Substitutions in a minibinder against a PurE domain-containing protein

The surface this binder covers is made of loops, flanking helices and a little strand, with hydrophobic side chains, charged groups and exposed backbone side by side. It belongs to a PurE domain-containing protein from Candidatus Falkowbacteria, and the sequence here may be just one domain. Nothing was tested at the bench: all structures and effects on binding come from a model.

Target: MQLKFHSVKLKTYCKGGMIMAQVLVIEGSRTDDKNTNILLKILCECNVDYRVDCASAHWYAGLIYADYIKKIKEKIIIFIGGMSPSAPGIISAILRNLNKHDTIVIGIPADKAARSAIEDLPMGTPVLMPGFNTTSVKHSIINGGLTAAKLALAQSNNELIRDGLSDWFLNKHRKKPIERIVLNDKGLIP

Starting binder, 64 residues: GPEEGYQIWLHIARVLKKAGALDRDMLRTLLDQMTKYYSRAFGVSEEEARRKVARDLREIARER

Predicted starting complex, target first:
Amino acid sequence: MQLKFHSVKLKTYCKGGMIMAQVLVIEGSRTDDKNTNILLKILCECNVDYRVDCASAHWYAGLIYADYIKKIKEKIIIFIGGMSPSAPGIISAILRNLNKHDTIVIGIPADKAARSAIEDLPMGTPVLMPGFNTTSVKHSIINGGLTAAKLALAQSNNELIRDGLSDWFLNKHRKKPIERIVLNDKGLIP
Amino acid sequence: GPEEGYQIWLHIARVLKKAGALDRDMLRTLLDQMTKYYSRAFGVSEEEARRKVARDLREIARER
Repeated sequence: MQLKFHSVKLKTYCKGGMIMAQVLVIEGSRTDDKNTNILLKILCECNVDYRVDCASAHWYAGLIYADYIKKIKEKIIIFIGGMSPSAPGIISAILRNLNKHDTIVIGIPADKAARSAIEDLPMGTPVLMPGFNTTSVKHSIINGGLTAAKLALAQSNNELIRDGLSDWFLNKHRKKPIERIVLNDKGLIP
Repeated sequence: GPEEGYQIWLHIARVLKKAGALDRDMLRTLLDQMTKYYSRAFGVSEEEARRKVARDLREIARER
């Protein structure tokens, strides 16, 4: 049986600038479409409202990508892609700098390089990778999709979660500023 | 630093708990990912990290 992505477009929920779905799916490139279609079928079968963007952190690096992430209103973001993508970590880091600490980033790696990029993310940029120990791309898609559906259901039932957790980070939790290193006559070490 | 990063992971666990999404499969995912983070960040064995993370996740799972 051929897996088909039917025209399940959330036209009611996919309208420019004002459409908010329960889940935003970000694919790294259009070469991910086959895997993305499997994910969208799972979300559809679970009655999850979603929208899909193709947004390469590589091609839109810097201010363009930051502005893109800043405008995201969904609290559940799935990144799906391969080829050592920096995108899921960058998304998580931007969310942290925006104090959006209750937005969940789920990573679905399409290959070994993408898996390693998520596993080795630095401090402060958590990306959830359901099915952490699997090496199967299909199992990663299924686990990621089902996790997003679970969170979407929980989100529909509890608006307080969106508000209450932000208060934990309102108190004096500050991003460490860029440090200026002052050189002396002996080099980089003061 | 490393402690701040670990606290952010614990916060994610609390978000999942309050959403009603902190089930057995989610706890396993968090345990595995947070253990790897903790072990690398604090320079302890994965066994020690796993015990610490498991304890912390258990306490979060018990929260209302």

The binder meets the target with its first two helices and the loop between them. Each candidate makes one substitution in the current lead, initially the starting binder, and is compared with that lead.

With asparagine in place of Asp32, in the second helix, predicted binding is about the same. The new side chain still rests against the target's Phe132 but loses the hydrogen bond to its Asn133. Neither that bond nor the negative charge seems essential, and the starting binder remains the current lead.

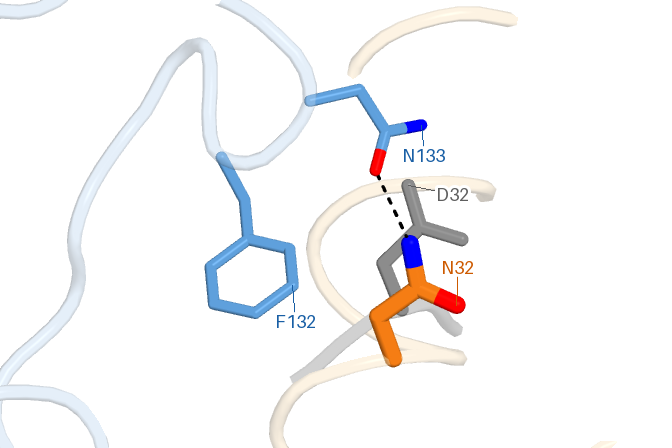
Asp32 to asparagine near the target's Phe132 and Asn133, with the old side chain gray, the new one orange and target residues blue. These views use one predicted model apiece and draw its polar contacts as dashes; only those that persist from model to model count as bonds in the text.

Serine in place of Thr29, on the same helix, is predicted to bind more tightly. Threonine only grazes the target's loop from Leu128 to Gly131, whereas serine hydrogen-bonds to the backbone of Gly131 and Phe132. Shedding the methyl group probably lets the hydroxyl approach the main chain. Binder residues Ile12 and Leu16 also gain contact with the target's Leu128. This becomes the current lead.

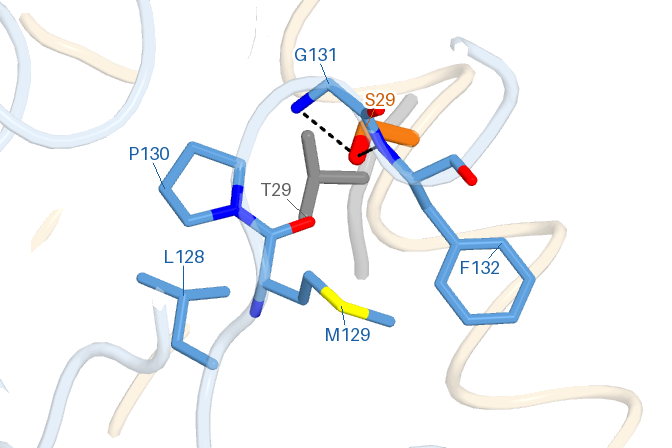
Thr29 to serine, with target residues Leu128 through Phe132.

Putting tryptophan in place of Glu4, early in the first helix, makes no real difference to predicted binding. Glutamate has a salt bridge to the target's Arg96 and a hydrogen bond to its His173; tryptophan instead lies against Phe169, Lys172 and His173. Ring contact may simply offset the lost polar bonds. Glu4 stays.

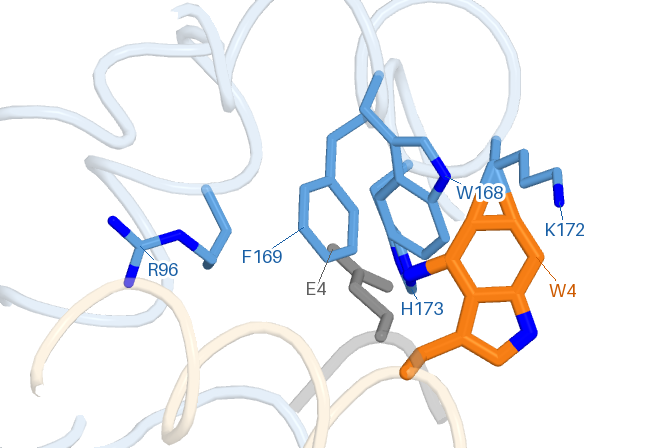
Glu4 to tryptophan, with the target's Arg96, Trp168, Phe169, Lys172 and His173.

Valine in place of Ala41, in the second helix, leaves predicted binding about level. Both residues touch the target's Met123, so the extra bulk finds no new partner. There appears to be room for it but no reward, and alanine is retained.

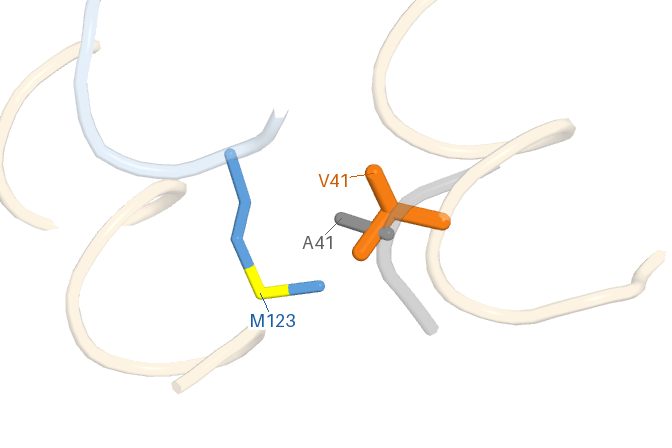
Ala41 to valine beside the target's Met123.

The candidate with arginine in place of Glu4 is predicted to bind about as tightly as the current lead. The bonds to the target's Arg96 and His173 disappear, and arginine merely brushes its His101. Since even a charge reversal is tolerated, position 4 probably contributes little. The lead is unchanged.

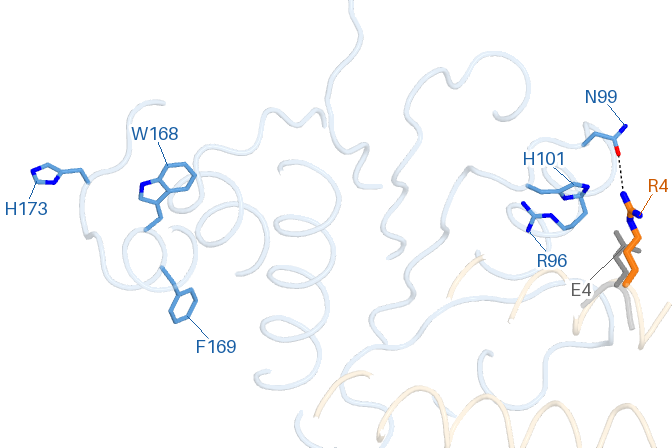
Glu4 to arginine, with target residues including Arg96, His101 and His173.

With proline in place of Asp32, the binder is predicted to bind much more weakly. Contact with the target's Phe132 survives, while contact with its Asn133 goes. Asparagine gave up the Asn133 hydrogen bond harmlessly, so the likelier cause is the backbone: proline has no amide hydrogen and tends to distort a helix. Aspartate is kept.

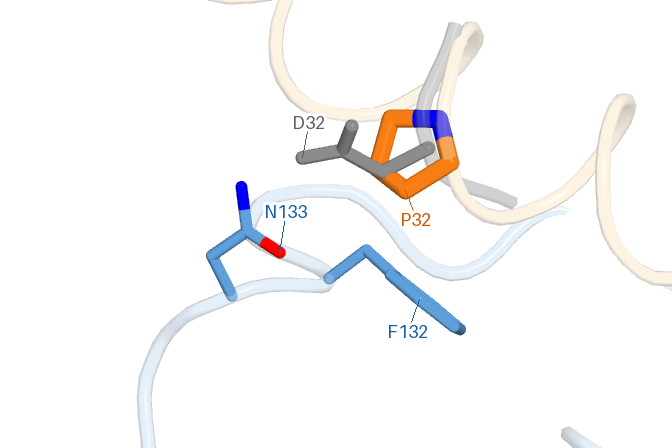
Asp32 to proline, with the target's Phe132 and Asn133.

Alanine in place of Leu16, in the first helix, is predicted to bind far more weakly. Leucine spans the target's Leu128 and Leu151, and with alanine the model cannot place the binder reliably. There are no new contacts to interpret, but a methyl group presumably leaves this hydrophobic spot unfilled. Leu16 stays.

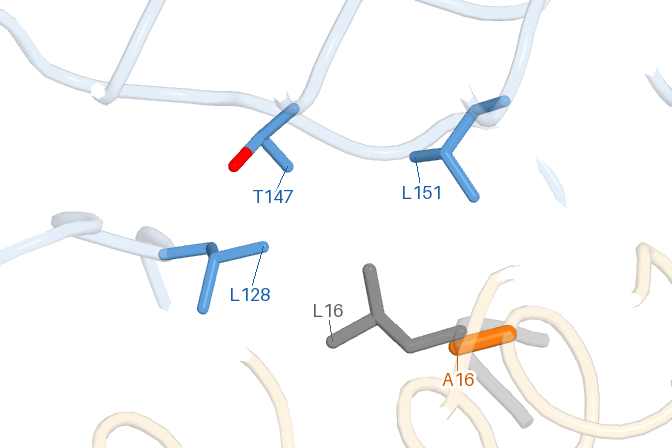
Leu16 to alanine, with the target's Leu128, Thr147 and Leu151.

Given threonine in place of Asp32, the binder is predicted to bind more weakly. Aspartate sits against the target's Phe132 and hydrogen-bonds to its Asn133, while threonine hardly reaches either. A side chain that branches so near the backbone may fit less well than aspartate or asparagine, and it is not adopted.

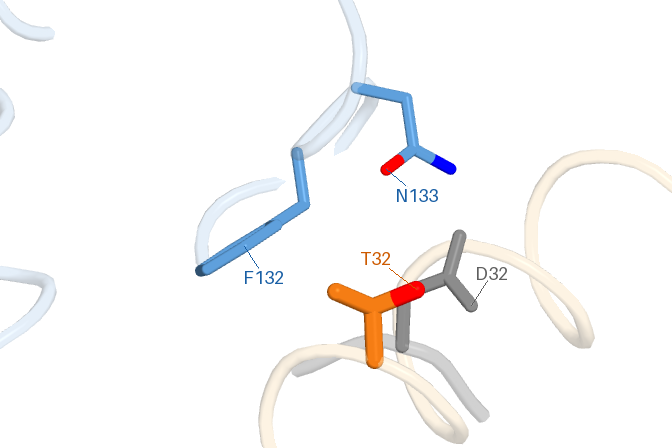
Asp32 to threonine, with the target's Phe132 and Asn133.

Glutamine in place of Ala21, in the loop between the helices, is predicted to bind much more weakly. Either residue touches the target's Lys150, but with glutamine the binder's Asp23 loses its salt bridge to that lysine, and its Ala19 loses contact with the target's Leu151. The longer side chain probably crowds the loop and unsettles its neighbors. Alanine remains.

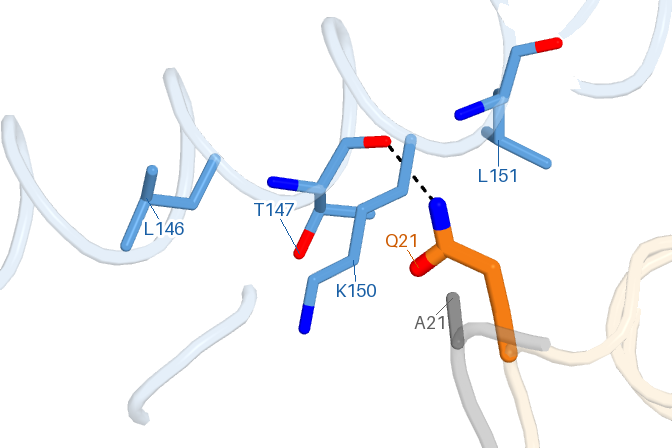
Ala21 to glutamine, with the target's Leu146, Thr147, Lys150 and Leu151.

The candidate carrying tyrosine in place of Asp32 is predicted to bind more weakly. Tyrosine keeps the target's Phe132, leaves Asn133 and reaches Glu119 with a new hydrogen bond. Meanwhile, the binder's first helix loses contacts with the target's Val127, Ile104 and Ile161. Accommodating the ring may cost more than the bond returns, so Asp32 stays.

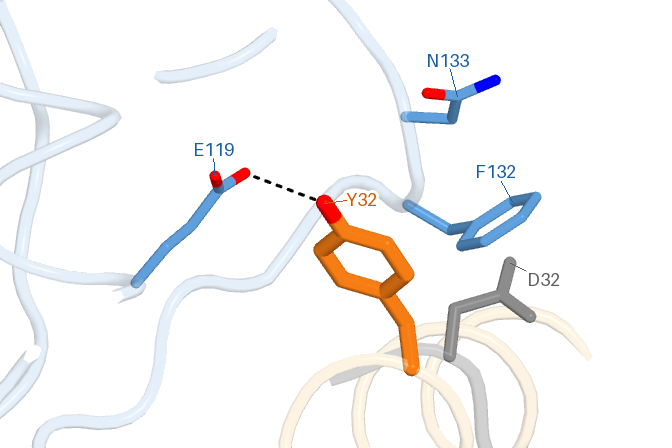
Asp32 to tyrosine, with the target's Glu119, Phe132 and Asn133.

With leucine in place of Val15, in the first helix, the binder is predicted to bind more tightly. Valine only skims the target's Ile104, Leu151 and Ile161, whereas leucine settles against Asp102 and Ile104. Its extra reach seems to close a gap, even though the binder's Ile12 gives up its own contact with Ile104. This is now the current lead.

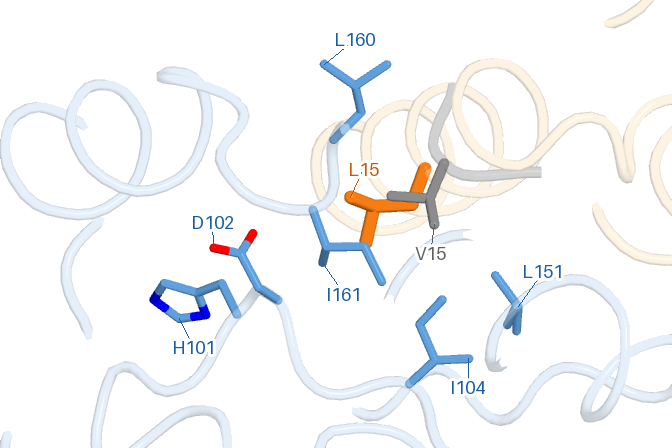
Val15 to leucine, with target residues including Asp102, Ile104, Leu151 and Ile161.

Glutamine in place of Ser29 is predicted to bind far more weakly. In the current lead, serine hydrogen-bonds to the target's backbone at Met129, Gly131 and Phe132. Glutamine loses the Met129 bond, and the binder shifts, separating its Leu16 from the target's Leu128. Together with the threonine comparison, this suggests that the site needs a very small polar residue. Serine is kept.

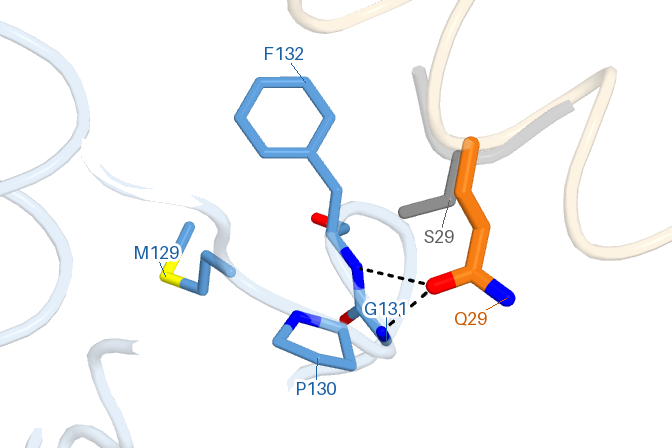
Ser29 to glutamine, with target residues Met129 through Phe132.

Using lysine in place of Arg40, in the second helix, leaves predicted binding essentially unchanged. Both form a salt bridge with the target's Asp120, so either positive group appears to serve. Arginine stays in the current lead.

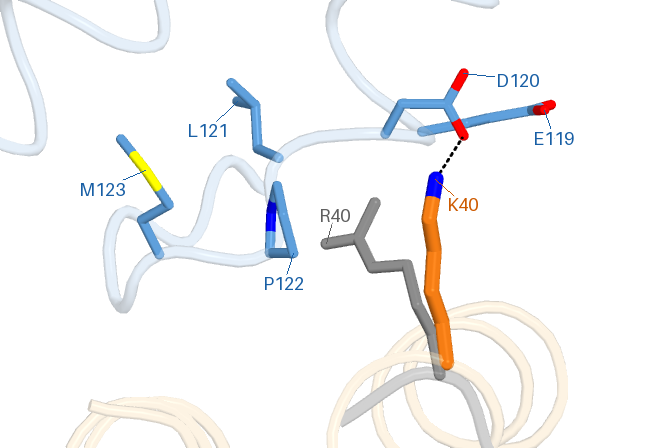
Arg40 to lysine, with target residues Glu119 through Met123.

With methionine in place of Trp9, in the first helix, the design is predicted to bind much more weakly. Tryptophan covers the target's Pro126, Val127 and Leu128, while methionine reaches only Pro126. The binder's Gln33 also stops resting against the target's Met129. A slim, flexible chain apparently cannot replace the broad ring, and Trp9 is retained.

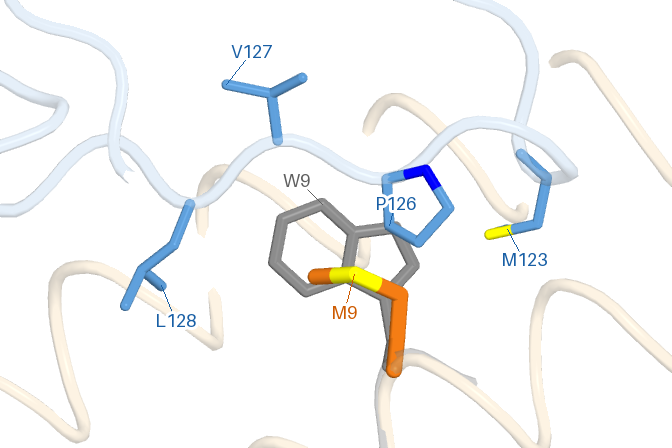
Trp9 to methionine, with the target's Met123, Pro126, Val127 and Leu128.

Alanine in place of Ile8, also in the first helix, is predicted to bind more tightly. Isoleucine contacts the target's Arg96, Pro126 and Phe169, and alanine keeps only Pro126, while the binder's Met26 gains the target's Leu128. The contacts do not readily explain the gain. Alanine may relieve crowding or favor the helix. This candidate becomes the current lead.

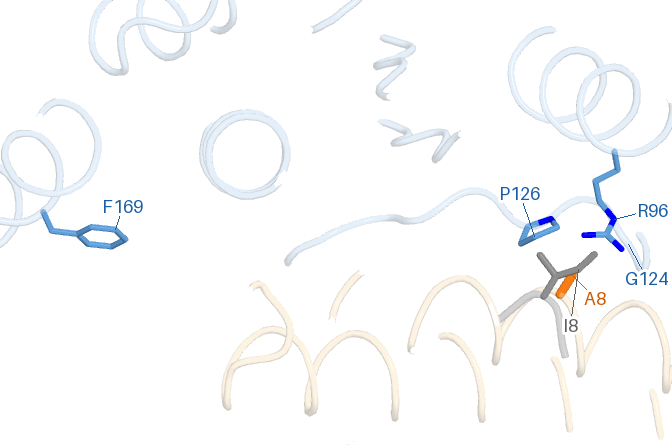
Ile8 to alanine, with the target's Arg96, Gly124, Pro126 and Phe169.

The binder with glutamine in place of Met26, in the second helix, is predicted to bind more tightly. Methionine lies against the target's Leu128, Pro130 and Thr147; glutamine trades that for a hydrogen bond to Thr147, whose hydroxyl suits an amide partner. Elsewhere, binder residues Tyr6 and Trp9 gain contact with the target's Met123, Trp9 also bonding to its backbone, while Ala8 leaves the target's Pro126. The benefit may come from both the local bond and this resettling. It takes over as the current lead.

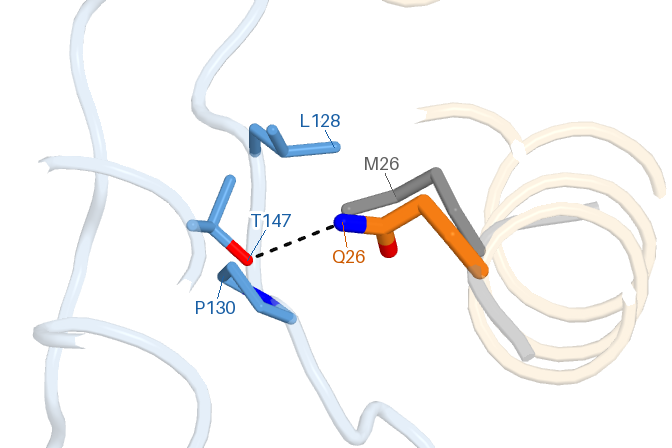
Met26 to glutamine, with the target's Leu128, Pro130 and Thr147.

Phenylalanine in place of Leu16 is predicted to bind far more weakly. The ring keeps the target's Leu128 and Leu151 and adds Thr147, but the binder moves, and its Tyr6 and Trp9 lose hold of the target's Met123. With alanine apparently too small and phenylalanine too bulky, this spot seems sized for leucine, which stays.

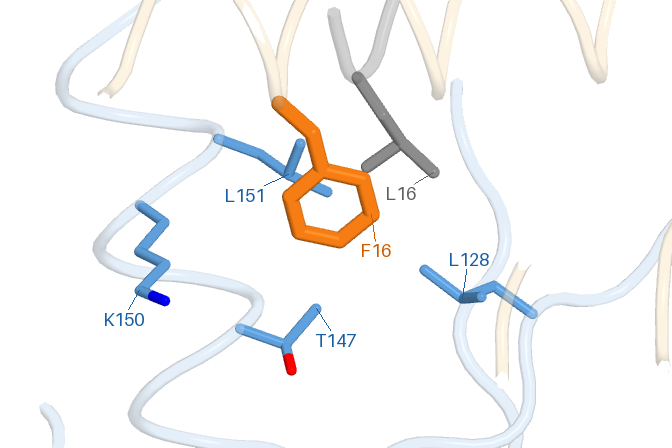
Leu16 to phenylalanine, with the target's Leu128, Thr147, Lys150 and Leu151.

Placing leucine in place of Ala19, at the end of the first helix, gives a design predicted to bind much more weakly. Alanine sits against the target's Leu151, whereas leucine makes only glancing contact with Ile104, Leu151 and Ala154. The binder's Leu16 also loses Leu151, and its Ala21 loses the target's Lys150. The larger residue probably props the helices apart, and it is dropped.

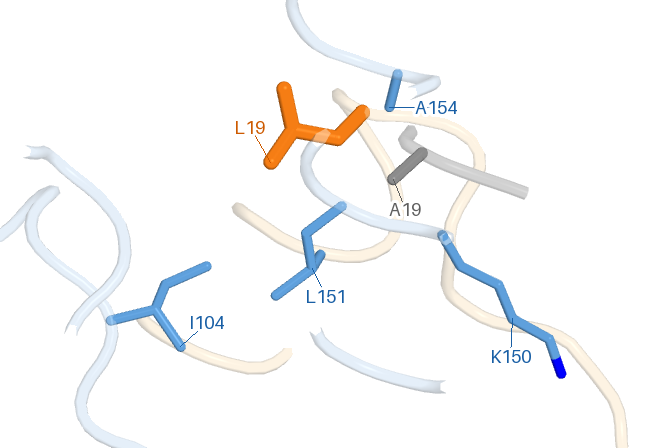
Ala19 to leucine, with the target's Ile104, Lys150, Leu151 and Ala154.

The best design overall carries alanine in place of Ile8, leucine in place of Val15, glutamine in place of Met26 and serine in place of Thr29. It is predicted to bind far more tightly than the starting binder, and the model is confident in its interface.

Final binder: GPEEGYQAWLHIARLLKKAGALDRDQLRSLLDQMTKYYSRAFGVSEEEARRKVARDLREIARER

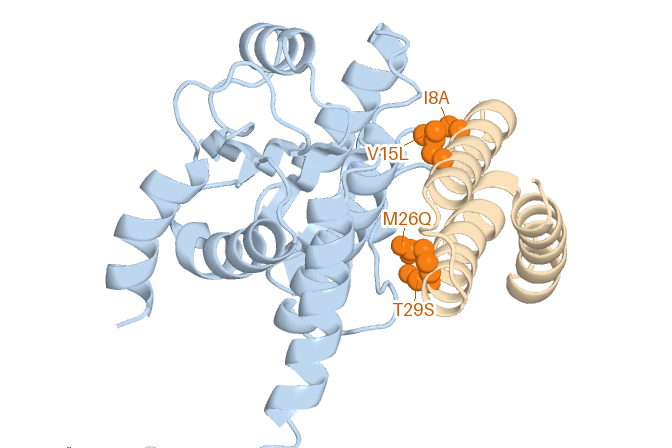
The final complex, with the target pale blue, the binder pale orange and the side chains that differ from the start as orange spheres.

For this target, the predictions favor closely sized hydrophobic residues on the binder's first helix: a broad ring at position 9 over the target's Met123 and Pro126 to Leu128, leucine at 15 against its Ile104, and leucine at 16 between its Leu128 and Leu151. They favor alanine at 8, and at 19 and 21 beside the target's Leu151 and Lys150, where the binder's Asp23 makes a salt bridge.

On the second helix, they favor compact or well-placed polar groups: glutamine at 26 for the target's Thr147, serine at 29 for its loop backbone, and aspartate or asparagine at 32 beside its Phe132. Arginine and lysine serve equally at 40, near the target's Asp120. The binder's Gln33, Lys36 and Tyr37 add polar bonds in the model but were never varied, while positions 4 and 41 tolerate the changes tried. The predictions argue against added bulk at 19, 21 and 29, shrinking 9, resizing 16 in either direction, and threonine, tyrosine or especially proline at 32.